# Substitutions in a nanobody against a ribonuclease P protein

Target, the ribonuclease P protein component from Cytophagales: MTDRRYTLSKNERLCGKKNIQELFNEGSSFYFFPFKVYYSFNKNKTEGDHCALFTVPKRLFSKAVDRNLLKRKIKEAYRLNKPQFYNIPTSRPINIAYIYTARKMLNYSDIESSMIRCQKKLADNILNAQNDEEKN

Starting nanobody (VHH), the binder: QVKLQQSGGGLVQPGGSLRLSCAASESVSSNSAMGWYRQAPGNQRELVATIIWNGIAYYADSVKGRFTISRDNAKNTVYLQMNNLEPGDTAVYYCNLYEYYGRGKYSDYWGQGTQVTVSS

A model of the two together, with the target as the first chain:
Amino acid sequence: MTDRRYTLSKNERLCGKKNIQELFNEGSSFYFFPFKVYYSFNKNKTEGDHCALFTVPKRLFSKAVDRNLLKRKIKEAYRLNKPQFYNIPTSRPINIAYIYTARKMLNYSDIESSMIRCQKKLADNILNAQNDEEKN
Amino acid sequence: QVKLQQSGGGLVQPGGSLRLSCAASESVSSNSAMGWYRQAPGNQRELVATIIWNGIAYYADSVKGRFTISRDNAKNTVYLQMNNLEPGDTAVYYCNLYEYYGRGKYSDYWGQGTQVTVSS
Repeated sequence: MTDRRYTLSKNERLCGKKNIQELFNEGSSFYFFPFKVYYSFNKNKTEGDHCALFTVPKRLFSKAVDRNLLKRKIKEAYRLNKPQFYNIPTSRPINIAYIYTARKMLNYSDIESSMIRCQKKLADNILNAQNDEEKN
Repeated sequence: QVKLQQSGGGLVQPGGSLRLSCAASESVSSNSAMGWYRQAPGNQRELVATIIWNGIAYYADSVKGRFTISRDNAKNTVYLQMNNLEPGDTAVYYCNLYEYYGRGKYSDYWGQGTQVTVSS
């Protein structure tokens, strides 16, 4: 467990009610089954790690054991595929939320396939958003 | 210290083509991104295209379908094929090498720049 590119450290976790509220209120979003993804540039940092949040709604999965298992699968898919997103230059660190929206617990391979596509879509959106901001 | 040597560029008429090259002085890791930004007078630098050394490419919307980024692993070189050039593509083009090393650490290298001018 020594390759830092594939770890998910405390500094890479989005936390704090204010930070999370700002992401949902002011952030951009897109949908890629099973995820609704919110993202925004971090207003408080100009360098450092991206921060991510993973949510499995109680309204879809009432048992905590099911939500925790699913969240663990989602985190693992994100962590193992970080380099393809983290090696995309960004003007500031990105705050991201992945919200699971399916009524069924998908298997890991489907979750990972979707995560990879989410990371690519996110990278495309961020790179073009940076160009638009620079135009004024 | 990685050095990036750019070649290509020049003056071309609208509708014409150019090919840019950028060679890295050292091997490029499979997770690194190499690509180009461009800067026109009075504007800030903007992304044109980048490729993760494992092959995944990203493009600015303004160049999709006209520009193609590719790599040659043996030569540590990335190429930008620019077709159907427009006056709006006129800029200095900068090669970039970017790599994340974990825990908020990254490297970010730039080439010297090359002028591309699209004019009748």

The target site combined helical residues (P83, Q84 and a stretch from Q119 to N131) with loops (R5, E47–H50 and F85–T90). Numbering is sequential along each chain, not by an antibody scheme. All structures and binding outcomes here came from computation, not measurement.

## Step 1: I to Y at position 56, Y to R at 58, N to H at 96, Y to N at 100

In CDR2, Y58 lay against target I88, K120, A123, D124 and L127. In CDR3, Y100 touched target R5 and Y86 and hydrogen-bonded to D49 and N87. Binder I56 and N96 made only glancing contacts.

The variant was predicted to bind far more weakly than the starting design, with no reliable pose. Removing two well-packed rings may have cost too much.

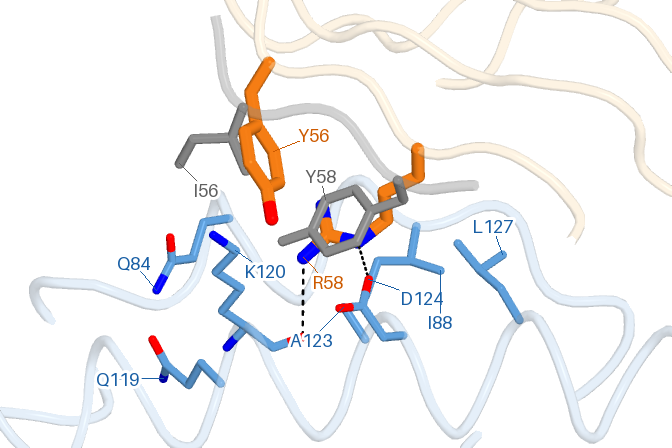
Y to R at 58 and I to Y at 56 near target I88, K120 and L127, with old side chains gray, new ones orange and target residues blue. Dashes in these pictures mark polar contacts in a single prediction; the discussion ignores those that don't recur across predictions.

## Step 2: S to I at position 30, N to E at 31

In CDR1, S30 had no lasting contact, while N31 made a backbone hydrogen bond to target N87.

This pair was predicted to bind more tightly and became the running best. E31 kept that bond, formed a salt bridge with target R5, hydrogen-bonded to Y6 and touched P83. I30 stayed unengaged, so charge pairing was the likelier, though not isolated, cause.

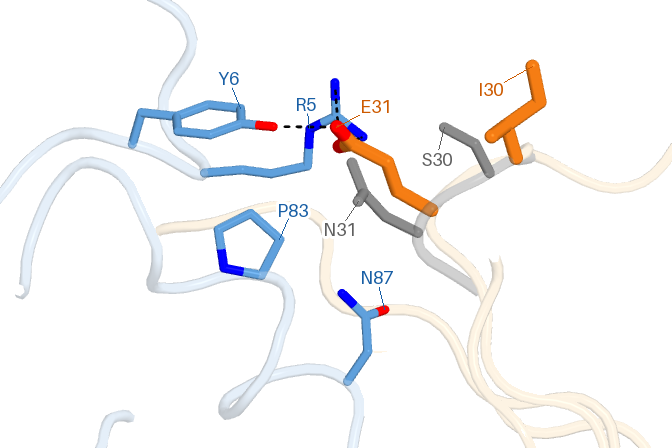
N to E at 31 and S to I at 30, with target R5, Y6 and N87.

## Step 3: S to N at position 32, N to S at 96, Y to H at 98, Y to F at 100

Binder Y98 rested on target N87, I88 and P89, and Y100 bonded to target D49. Binder S32 and N96 were peripheral.

Predicted binding was much weaker, and no dependable pose emerged. Histidine may have suited the largely nonpolar patch poorly, and phenylalanine lacks tyrosine's hydroxyl.

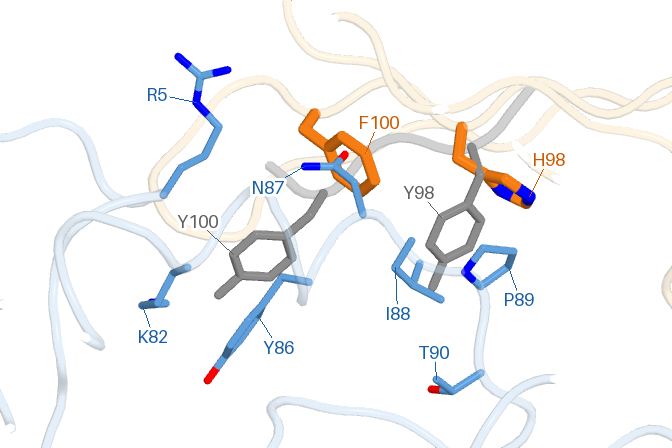
Y to F at 100 and Y to H at 98, overlaid on the earlier pose near target Y86–P89.

## Step 4: Y to K at position 58, Y to D at 59

Binder Y58 covered target I88 and the neighbouring helix, and Y59 made a backbone hydrogen bond to target N128.

The model predicted far weaker binding and could not place the nanobody confidently. Lysine probably replaced the flat ring poorly, especially near positive target K120.

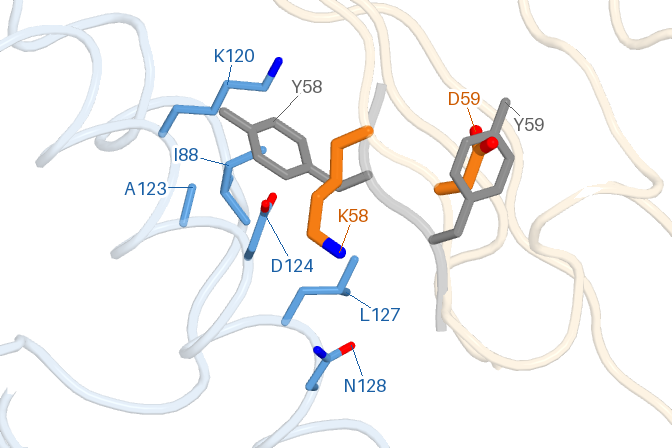
Y to K at 58 and Y to D at 59, with target K120, L127 and N128.

## Step 5: E to A at position 31, Y to E at 100, Y to R at 101, R to V at 103

Binder E31 and Y100 both contacted target R5 and N87. Binder Y101 brushed target R4 and R5, and R103 lay against like-charged target R4.

This design was predicted to bind much more weakly, without a settled pose. Glutamate at 100 may have been repelled by target D49.

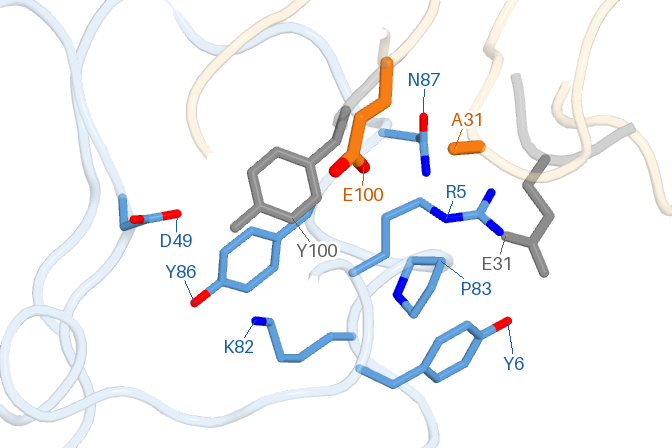
Y to E at 100 and E to A at 31, overlaid on the earlier pose near target R5 and D49.

## Step 6: S to Y at position 29, Y to N at 59, R to H at 103, Y to W at 106

Binder S29 grazed target R5, Y59 bonded to target N128, R103 touched target R4, and Y106 bonded to the target G48 backbone.

Weaker binding was predicted. Y29 packed against target R5, H103 stayed on R4, and W106 covered target G48, D49 and Y86. However, binder positions 59 and 61 lost their backbone bonds to target N128, perhaps outweighing the added packing.

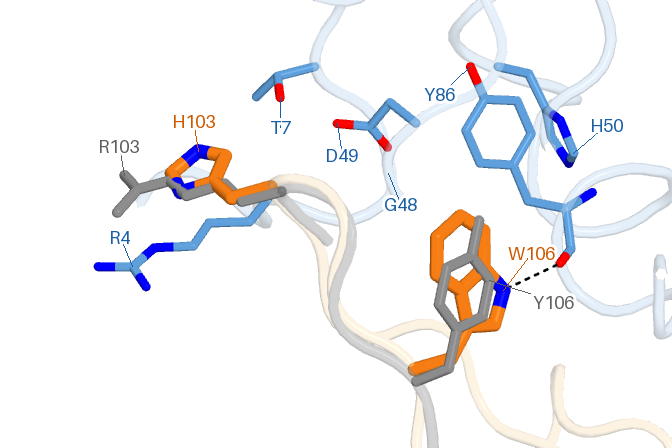
Y to W at 106 and R to H at 103, with target R4, G48 and Y86.

## Step 7: Y to R at position 100, K to R at 105

Binder Y100 spanned target R5, D49, Y86 and N87, whereas K105 had no persistent partner.

The pair was predicted to bind far more weakly. No trustworthy pose was available to explain why.

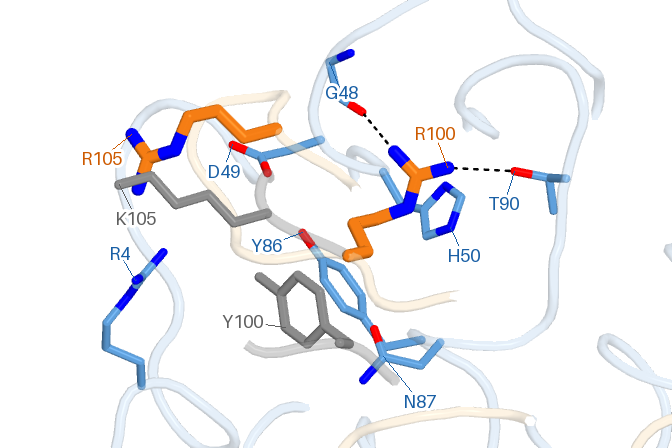
Y to R at 100 and K to R at 105, with target D49, Y86 and N87.

## Step 8: W to I at position 53, Y to R at 100, R to G at 103, Y to T at 106

Binder W53 lay on target P83 and Q84. In CDR3, Y100 touched target Y86, R103 touched R4, and Y106 bonded to G48.

Predicted binding was about unchanged, and the running best stayed. R100 hydrogen-bonded to target T90 and the G48 backbone while lying against H50 and Y86. I53 kept only target P83, and G103 and T106 made little contact. Gains and losses may have cancelled.

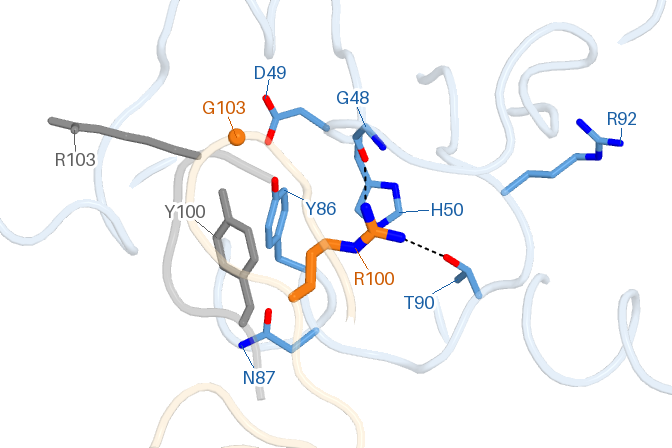
Y to R at 100 and R to G at 103, with target G48, H50, Y86 and T90.

## Step 9: S to W at position 29, Y to F at 59, Y to K at 100, Y to M at 106

Binder S29 skimmed target R5, while Y59, Y100 and Y106 hydrogen-bonded to target N128, D49 and G48, respectively.

Much weaker binding was predicted. F59 kept its backbone bond, but W29 and M106 found no stable partners, K100 only grazed target Y86 and N87, and binder G104 lost target D49. CDR3 had probably loosened its hold.

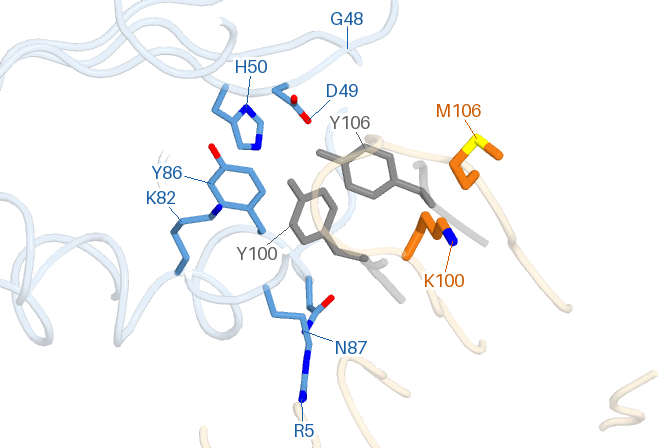
Y to K at 100 and Y to M at 106, with target D49, Y86 and N87.

## Step 10: E to N at position 31, I to L at 52, W to Y at 53, Y to R at 100

Binder E31 paired with target R5, I52 and W53 both touched target Q84, and Y100 sat against target Y86.

The combination was predicted to bind more tightly and became the running best. R100 bonded to the target G48 backbone and packed against H50, Y86 and N87. L52 reached target I88, and binder R103 left target R4. N31 gave up the salt bridge and Y53 disengaged. Better loop packing and less repulsion may have compensated, but arginine's mixed results in steps 7 and 8 suggested dependence on the accompanying substitutions.

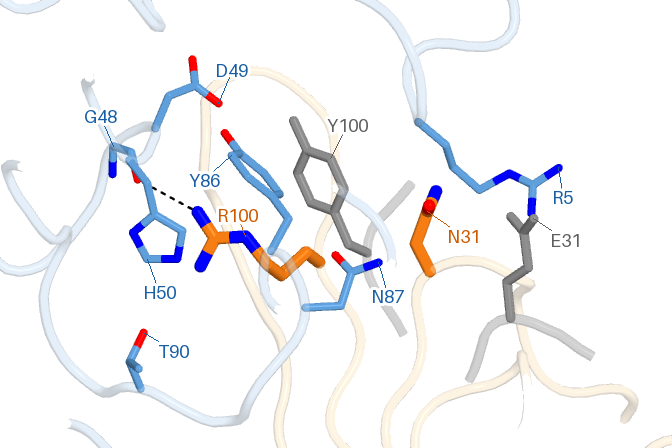
Y to R at 100 and E to N at 31, with target R5, G48, H50 and Y86.

## Step 11: Y to I at position 58, Y to K at 59, G to L at 104, Y to E at 106

Binder Y58 now also bonded to the target Q84 backbone, and G104 shared a backbone-to-backbone bond with target G48. Binder Y59 and Y106 were marginal.

The variant was predicted to bind far more weakly, and its pose was uncertain. Isoleucine lacks tyrosine's reach and hydroxyl, and leucine may have crowded the backbone contact.

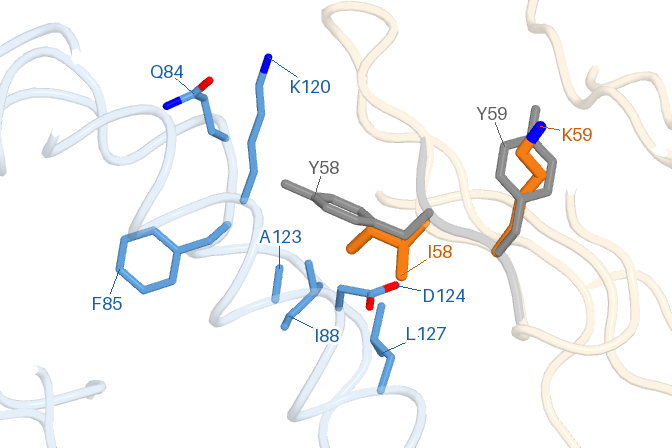
Y to I at 58 and Y to K at 59, overlaid on the earlier pose near target Q84, I88 and L127.

## Step 12: A to W at position 33, L to K at 52, R to V at 100, G to K at 104

Binder A33 brushed target N87 and P89, L52 touched target Q84 and I88, and R100 and G104 bonded to target G48.

Predicted binding weakened sharply, leaving no credible pose. Valine cannot make arginine's side-chain hydrogen bonds, and lysine probably suited target I88 poorly.

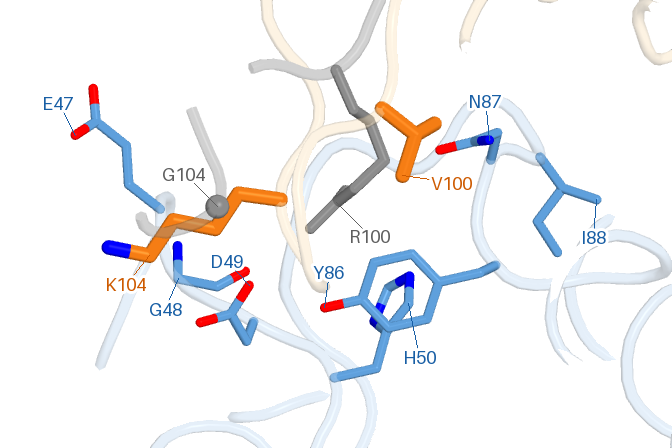
R to V at 100 and G to K at 104, overlaid on the earlier pose near target G48 and Y86.

## Step 13: L to S at position 52, Y to F at 98, R to Q at 103, G to D at 104

Binder L52 and Y98 both met target I88, with Y98 also bonding to the T90 backbone. Binder R103 grazed target G48 and D49, and G104 bonded to G48.

Far weaker binding was predicted, with no convincing placement. Serine offers little packing, and aspartate may have been unwelcome near acidic target E47 and D49.

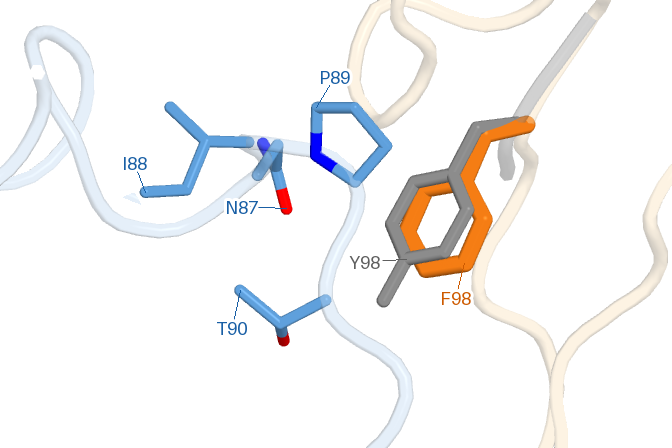
Y to F at 98, overlaid on the earlier pose near target N87–T90.

## Step 14: T to S at position 50, Y to L at 59, G to R at 104, Y to D at 106

Binder T50 touched target P89, G104 bonded to target G48, and Y59 and Y106 made faint contacts.

This set was predicted to bind much more weakly and gave no reliable pose. Nonpolar, positive and negative replacements for G104 had all accompanied losses, hinting that glycine's small size or flexibility mattered.

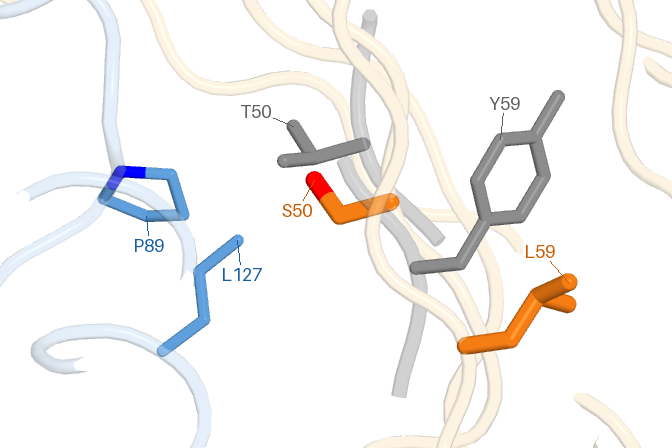
T to S at 50 and Y to L at 59, with target P89 and L127.

## Step 15: I to V at position 56, Y to F at 98, K to R at 105, Y to T at 106

Binder I56 touched target Q84, and Y98 covered target N87–P89 while bonding to T90. Binder K105 and Y106 sat at the interface edge.

Tighter binding was predicted, making this the running best. F98 kept the packing without the hydrogen bond, and binder L52 shifted from target Q84 to F85. V56, R105 and T106 made only light contact. These contacts did not clearly explain the gain, but F98 and R105 were tolerated here, unlike in the combinations of steps 13 and 7.

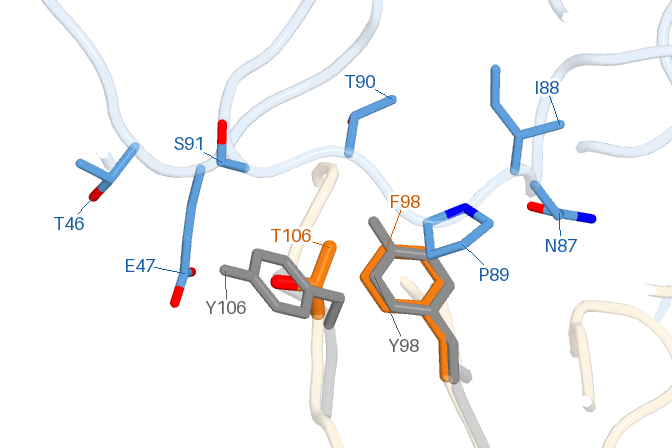
Y to F at 98 and Y to T at 106, with target E47 and N87–T90.

## The resulting design

The overall best came from step 15: QVKLQQSGGGLVQPGGSLRLSCAASESVSINSAMGWYRQAPGNQRELVATILYNGVAYYADSVKGRFTISRDNAKNTVYLQMNNLEPGDTAVYYCNLFERYGRGRTSDYWGQGTQVTVSS

It was predicted to bind far more tightly than the start, with a confidently modelled interface. It carried I30, L52, Y53, V56, F98, R100, R105 and T106, with N31 restored.

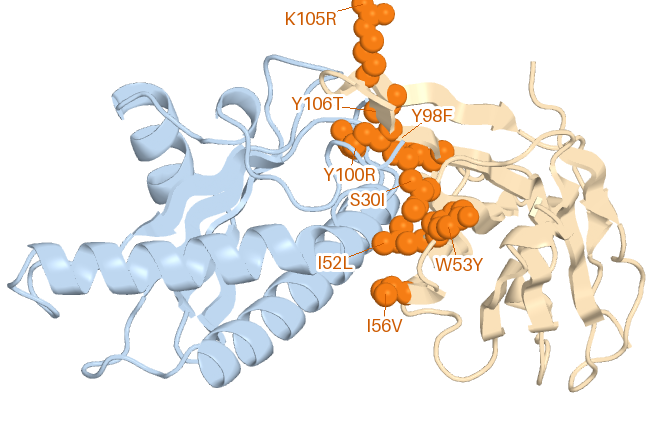
The final complex, target pale blue and binder pale orange, with side chains that differ from the start as orange spheres.

## What this target wants

The predictions favored nonpolar packing around target I88 and P89: tyrosine at binder 58, also covering the K120–L127 helix face, leucine at 52, and an aromatic ring at 98 whose hydroxyl was dispensable. At the target G48 loop, they favored glycine at 104 and, in a suitable background, arginine at 100. Binder I30 touched target R5, while framework L47, D61 and K64 held the helix, with K64 forming a salt bridge to target D124.

The predictions disfavored replacing binder Y58, Y59 or G104, putting polar residues at 52, or using N, F, E, K or V at 100. Every step combined substitutions, so these preferences remain inferences.